# Tuning a minibinder against a nucleotidyl transferase domain

The starting design is a 90-residue minibinder that lays two helices against its target, a polymerase nucleotidyl transferase domain-containing protein from Verrucomicrobiota. All structures and outcomes here are computed predictions, with no binding measured.

Target sequence: MKVAPSELQIVLAILRETIPGEEVLAFGSRVFGNAKMTSDLDIVFKSPIDKTQQLKAAFDDSDLPFRVDVLYWEKIPESFHKNILKHCEVLQAKS

Starting binder: NKKKRVKRARAFLKESFRDYMFSFMDEVYRRLNEREKEVAEDVFGELYMRFSDEIGSAETEEEIEEMAERLEERLREEFRRRFRERLRRQ

The predicted pose of the binder on its target:
């Protein structure tokens, strides 16, 4: 995944604090493609509760040099689930 | 300031693009058999990444407005072209 180690630690800390124990996947150009320094980090989370706004706010308040684009698995089309699963990396496992 | 406005404009355009693409995917899939759906899925995946990167590269509000004016048309054109090409290879 095309994210610096220090940036990844910030991302993981925010996920742990904001949506502990829920599955989060990275996808998009930073996982499979020609990501640039300005490219978004695309993530999707699975949860019984929609935490999109909380996650967006936490990432917006962070020192990350890129935007984190947050999708909620249960509100995107099932047909797009297959696209995500083809090339994804687990940021946080369900626990 | 200008940089904040550009950042918000890029985010808004990406959300609008994604909403449009999801609606267009639904329109397309209703008319396809399973083999064709698999091809279309691959094409939509490619286009999502490509348009997302293009939007993220915009540096001015003017560039973003120009993209927004043609984004739907461009998505349909690129989908049709890539979809037809992929079906011929199979």
């Amino acid at each position: 995944m095309k994210v610096a180690p220090s940036e990844l630690q910030i991302v993981l800390a925010i996920l742990r604090e904001t949506i502990p124990g829920e599955e989060v996947l990275a996808f998009g150009s930073r996982v499979f493609g020609n990501a640039k320094m300005t490219s978004d980090l695309d993530i999707v989370f699975k949860s019984p509760i929609d935490k999109t706004q909380q996650l967006k706010a936490a990432f917006d308040d962070s020192d990350l040099p890129f935007r984190v684009d947050v999708l909620y698995w249960e509100k995107i089309p099932e047909s797009f689930h297959k696209n995500i699963l083809k090339h994804c990396e687990v940021l946080q496992a369900k626990s | 300031n200008k940089k904040k406005r550009v950042k918000r404009a890029r985010a808004f355009l990406k959300e609008s693009f994604r909403d449009y693409m999801f609606s267009f995917m639904d329109e397309v899939y209703r008319r396809l058999n399973e083999r064709e759906k698999e091809v279309a899925e691959d094409v939509f995946g490619e286009l999502y990444m490509r348009f997302s990167d293009e939007i993220g590269s915009a540096e001015t509000e003017e560039e973003i407005e120009e993209m927004a004016e043609r984004l739907e048309e461009r998505l349909r054109e690129e989908f049709r072209r890539r979809f037809r090409e992929r079906l011929r290879r199979q």

Residues belong to the binder unless marked as the target's. On helix 1, Lys14 forms salt bridges with target Asp40, Asp42 and Asp69, while Met21, Phe22 and Met25 gather around target Phe80. Helix 2 runs from target Lys82 and Lys86 to the loop carrying target Phe27 and Ser29. Each mutant is made from, and compared with, the template, meaning the best design so far.

## Mutant 1

Q: Suppose someone swaps in p.Glu41Asp. Is that a predicted upgrade for binding?

A: No, more of a wash. The shorter acid on helix 2 keeps the salt bridge to target Lys82 but drops a backbone hydrogen bond to target Asn83. The starting design remains the template.

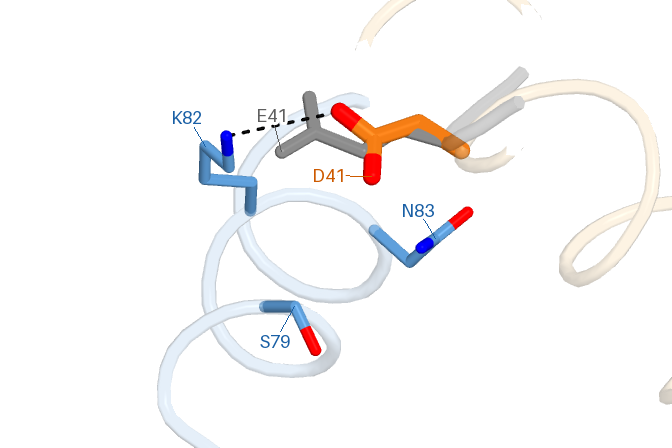
p.Glu41Asp beside target Ser79, Lys82 and Asn83, with the old side chain gray, the new one orange and target residues blue. The close-ups each come from a single predicted structure, whose polar contacts are dashed; some don't hold up in repeat predictions, and the text doesn't count them.

## Mutant 2

Q: Is the interaction likely to be reinforced by p.Lys14Glu with p.Gly45Lys?

A: No, likely undermined severely. Lys14 originally pairs with three target aspartates, and Gly45 on helix 2 grazes target Asn83. The mutant cannot be placed reliably, so its contacts are unknown. Repulsion between acids is plausible, but neither edit is isolated.

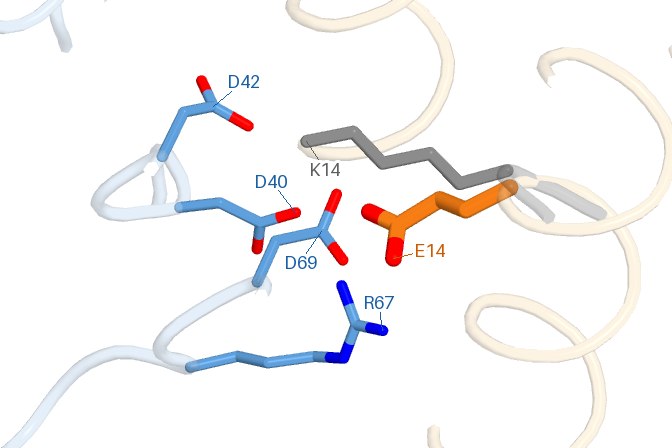
p.Lys14Glu, overlaid on the template's pose, near target Asp40, Asp42, Arg67 and Asp69.

## Mutant 3

Q: If p.Lys14Tyr and p.Asp42Trp are made, does predicted binding suffer?

A: Yes, greatly. Tyr14 rests against target Asp40 without lysine's salt bridges. On helix 2, Trp42 gives up the bridge to target Lys86 and hardly engages the surface. Either loss of charge pairing may contribute.

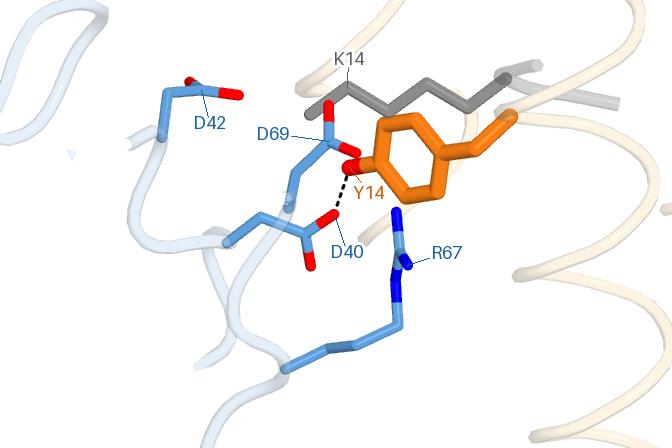
p.Lys14Tyr near target Asp40, Asp42, Arg67 and Asp69.

## Mutant 4

Q: Do p.Lys14Ser and p.Glu15Asn give better predicted affinity than the template has?

A: No, poorer affinity is expected. Ser14 only brushes target Asp40, and its neighbour Asn15 loses glutamate's salt bridge to target Lys56. Neutral polar groups seem to be poor substitutes for these charges, though their separate costs are unknown.

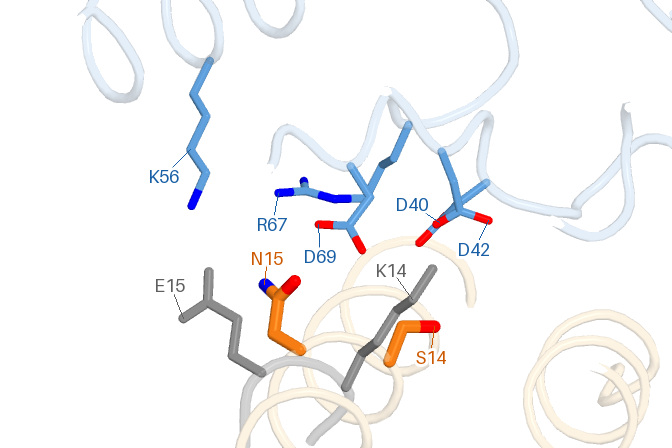
p.Lys14Ser and p.Glu15Asn near target Asp40, Asp42, Lys56 and Asp69.

## Mutant 5

Q: Is p.Tyr48Arg a gain, a loss or neutral for modelled binding?

A: A large loss. Arg48 on helix 2 retains tyrosine's packing against target Phe27 and Phe80 and adds salt bridges to target Asp42 and Asp69. However, Lys14 loses its bridges to those same acids, suggesting that the two positive side chains compete.

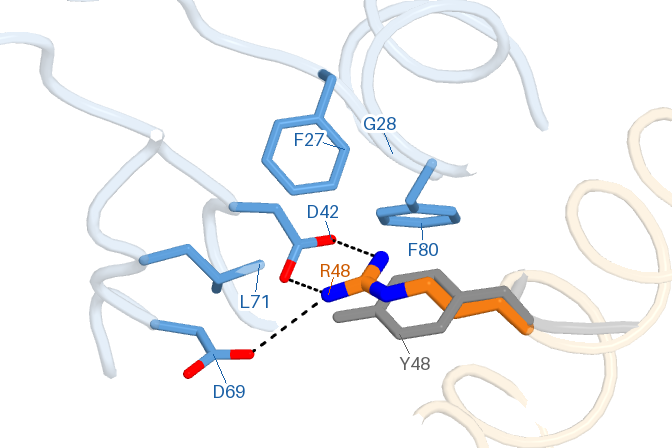
p.Tyr48Arg among target Phe27, Asp42, Asp69 and Phe80.

## Mutant 6

Q: Suppose p.Asp53Glu is introduced. Is that a predicted upgrade for binding?

A: Yes, an upgrade. Asp53 on helix 2 hydrogen-bonds to target Ser29, whereas Glu53 reaches both target Ser29 and Ser39. The extra methylene probably lets the carboxylate span these two loop hydroxyls. This mutant becomes the template.

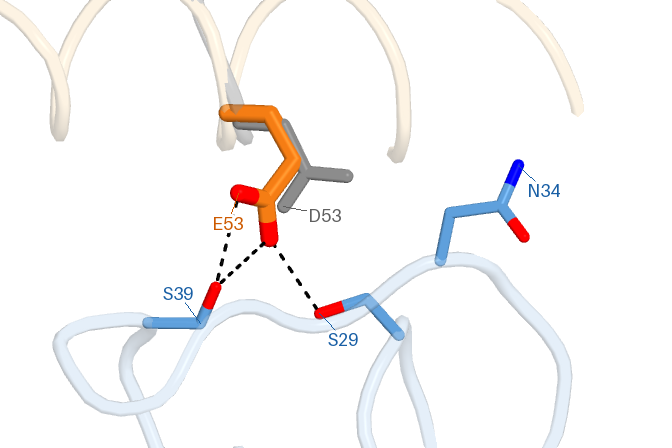
p.Asp53Glu near target Ser29, Asn34 and Ser39.

## Mutant 7

Q: Is the interaction likely to be reinforced by p.Met25Thr?

A: No, likely undermined badly. Met25 on helix 1 lies against target Ser79 and Phe80, while threonine only skims that serine. The short, branched side chain apparently cannot cover the aromatic ring as flexible methionine does.

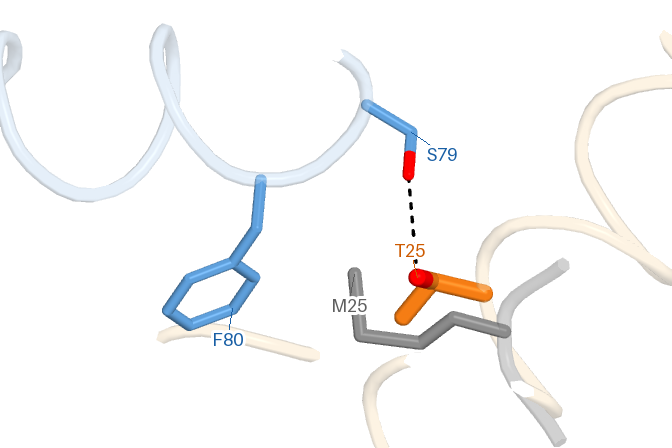
p.Met25Thr beside target Ser79 and Phe80.

## Mutant 8

Q: If p.Arg18Lys is made, is binding expected to suffer?

A: No, it is predicted to hold steady. Lysine preserves this helix 1 position's salt bridge to target Asp69 and contact with target Leu71, adding a hydrogen bond to the backbone of target Val70. Either long, positive side chain seems adequate, and the template keeps arginine.

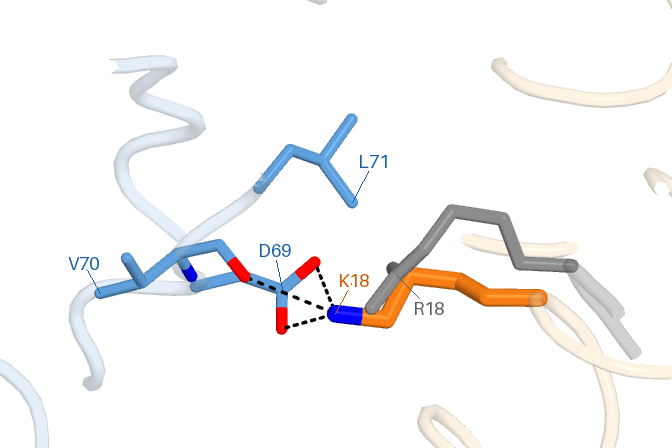
p.Arg18Lys beside target Asp69, Val70 and Leu71.

## Mutant 9

Q: Does p.Glu41Val give better computed affinity than the template has?

A: No, about equal. Valine trades the salt bridge to target Lys82 for packing against target Lys82, Asn83 and Lys86, and the backbone hydrogen bond survives. Nonpolar contact may offset the missing charge. The template is unchanged.

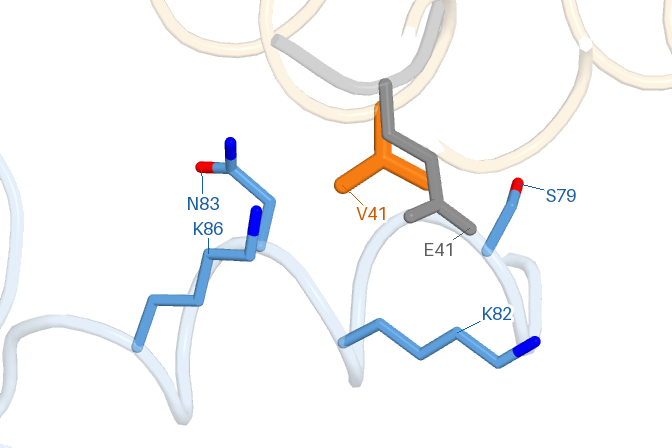
p.Glu41Val near target Ser79, Lys82, Asn83 and Lys86.

## Mutant 10

Q: Does p.Lys14Leu count as a gain, a loss or neutral for predicted binding?

A: A large loss. Leucine scarcely reaches target Asp69 and forms no salt bridges, while Glu15 loses a bridge to target Arg67. This single edit suggests that the acidic cluster needs a positive partner, which hydrocarbon bulk cannot supply.

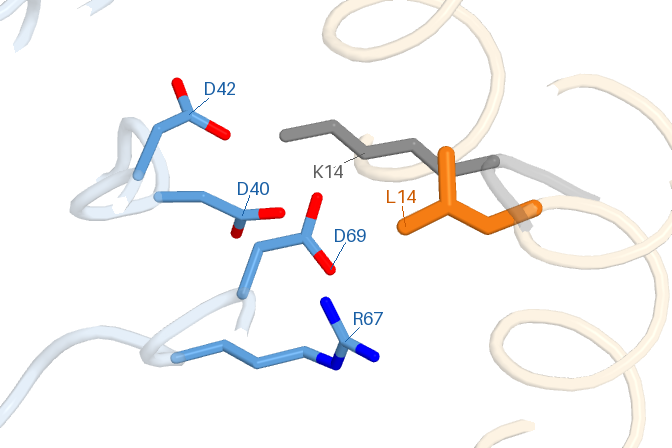
p.Lys14Leu near target Asp40, Asp42, Arg67 and Asp69.

## Mutant 11

Q: Suppose p.Glu41Asp is made again, now alongside Glu53. Is that a predicted upgrade for binding?

A: No, a downgrade. This time Asp41 keeps the backbone hydrogen bond to target Asn83 but loses the salt bridge to target Lys82. Unlike valine, it offers no packing in exchange, which may explain the cost. The same edit can fare differently on different templates.

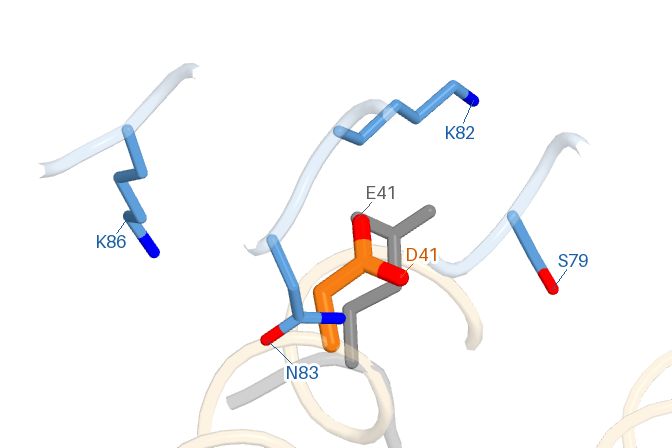
p.Glu41Asp near target Ser79, Lys82, Asn83 and Lys86.

## Mutant 12

Q: Is p.Met25Asp likely to reinforce the interaction?

A: No, it likely undermines it. Aspartate hydrogen-bonds to target Ser79 but gives up methionine's packing there and on target Phe80. As with threonine, a short polar group seems ill suited to covering the ring.

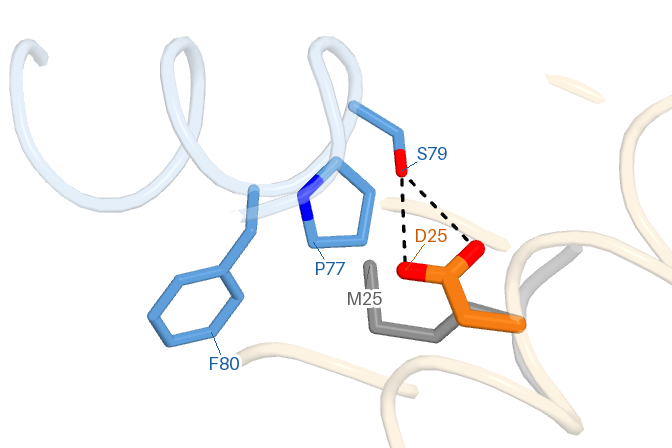
p.Met25Asp beside target Pro77, Ser79 and Phe80.

## Mutant 13

Q: If p.Tyr29Ala and p.Glu53Ile are made, does modelled binding suffer?

A: Yes, heavily. Ala29 on helix 1 loses tyrosine's contact with target Ser79. Ile53 touches target Gly28 but cannot supply the hydrogen bonds to target Ser29 and Ser39. The binder also shifts, with Arg10 reaching target Thr38 and Asp40 and Met21 leaving target Phe80. Neither edit can be blamed alone.

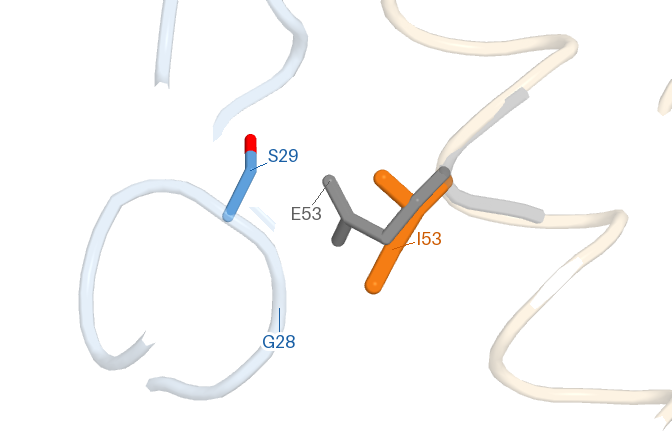
p.Glu53Ile near target Gly28 and Ser29, with the old binder overlaid on the new pose.

## Mutant 14

Q: Do p.Ala11Met and p.Tyr29Trp give better predicted affinity than the template has?

A: No, far poorer. Both enlarged helix 1 residues keep their partners, Met11 against target Arg67 and Trp29 against target Ser79. Glu15 loses its salt bridge to target Arg67, but the contacts do not clearly explain so large a drop.

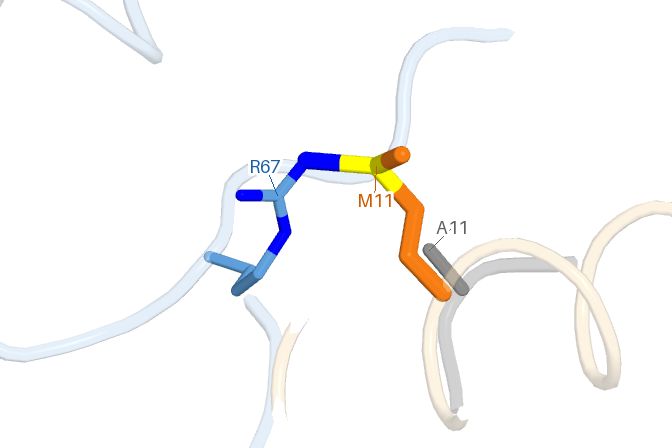
p.Ala11Met beside target Arg67.

## Mutant 15

Q: Which label fits p.Phe44Gln for predicted binding: gain, loss or neutral?

A: Neutral. Phe44 on helix 2 has no consistent target contact, whereas Gln44 hydrogen-bonds to target Ser79 and leans on target Phe80. Met25 loses its packing on both, so the new contacts may simply replace the old. The edit is not kept.

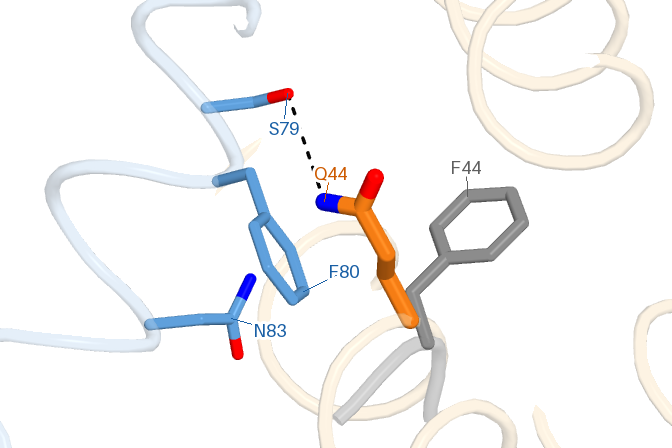
p.Phe44Gln near target Ser79, Phe80 and Asn83.

## Mutant 16

Q: Suppose someone swaps in p.Lys14Asn. Is an upgrade in binding expected?

A: No, a steep downgrade. A hydrogen bond to target Asp69 replaces lysine's network of salt bridges. Polarity alone appears insufficient, consistent with every other mutant that removes this positive charge.

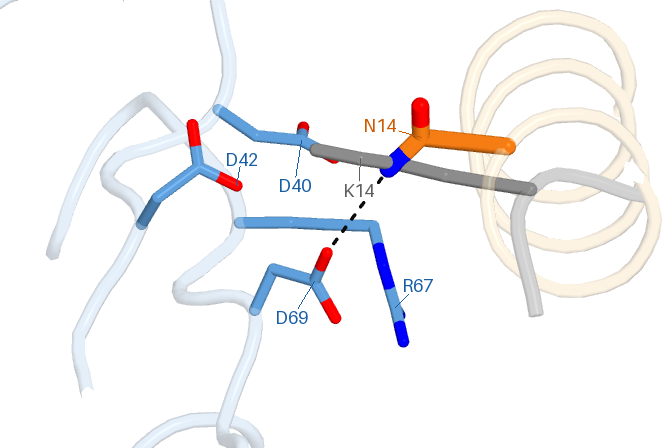
p.Lys14Asn near target Asp40, Asp42, Arg67 and Asp69.

## Mutant 17

Q: Is the interaction likely to be reinforced by p.Glu41Gln with p.Ser57Ala?

A: No, likely left as is. Gln41 rests against target Lys82 in place of the salt bridge and retains the backbone hydrogen bond. Ala57 on helix 2 loses only a glancing contact with target Lys36. Neither edit is carried forward.

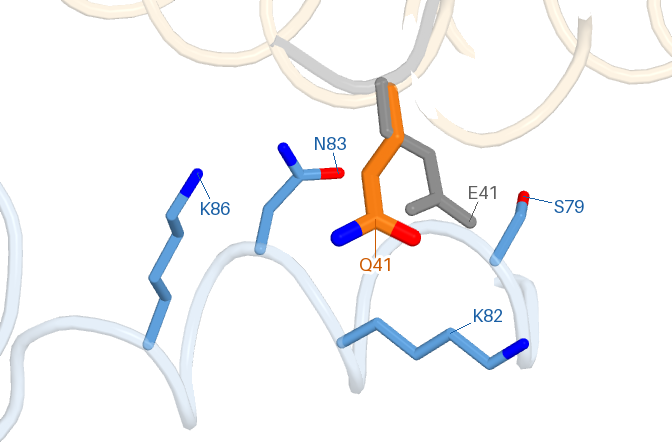
p.Glu41Gln near target Ser79, Lys82, Asn83 and Lys86.

## Mutant 18

Q: If p.Glu41Val and p.Gly56Arg are made, does predicted binding suffer?

A: No, it is predicted to improve. Val41 again exchanges a salt bridge for packing along the target helix. Gly56 on helix 2 has no stable contact, but Arg56 forms a salt bridge with target Asp40 and lies against target Thr38 and Arg67, despite the latter's like charge. Meanwhile, Ala11 leaves target Arg67 and Lys14 releases target Asp42.

Because p.Glu41Val alone is neutral on this template, arginine probably drives the gain, though it may depend on valine. Both edits are kept.

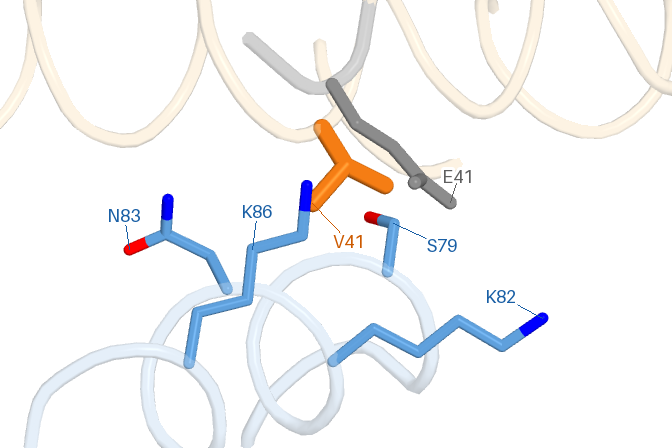
p.Glu41Val near target Ser79, Lys82, Asn83 and Lys86.

## What this target wants from a binder

The best design is mutant 18, which carries p.Glu41Val, p.Asp53Glu and p.Gly56Arg. Its interface is modelled with confidence, and it is predicted to bind far better than the starting design.

Final binder: NKKKRVKRARAFLKESFRDYMFSFMDEVYRRLNEREKEVAVDVFGELYMRFSEEIRSAETEEEIEEMAERLEERLREEFRRRFRERLRRQ

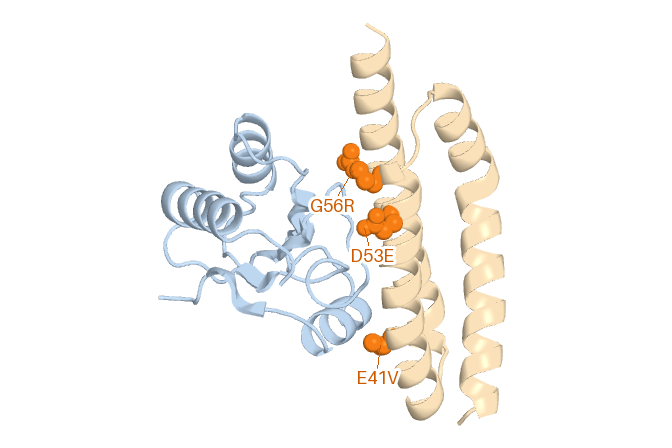
The final complex, with the target pale blue, the binder pale orange and side chains that differ from the start as orange spheres.

The predictions favor positive charge facing target Asp40, Asp42 and Asp69. That means lysine at binder position 14, arginine or lysine at 18, and probably arginine at 56. Placement matters, since arginine at 48 appears to displace Lys14 from its partners.

Around target Phe27 and Phe80, they favor sizeable nonpolar or aromatic side chains, namely Met25 and Tyr48. Phe22 also packs here, although no mutant tests it. At binder position 53, glutamate is preferred to aspartate, apparently for its reach to target Ser29 and Ser39. Position 41 is more tolerant, accepting side chains that stay in contact with target Lys82 through either charge or packing.

The predictions argue against removing the positive charge at position 14, placing short polar residues at 25, or adding a competing charge at 48. Changes to Tyr29 also warrant caution, though they are tested only alongside other edits.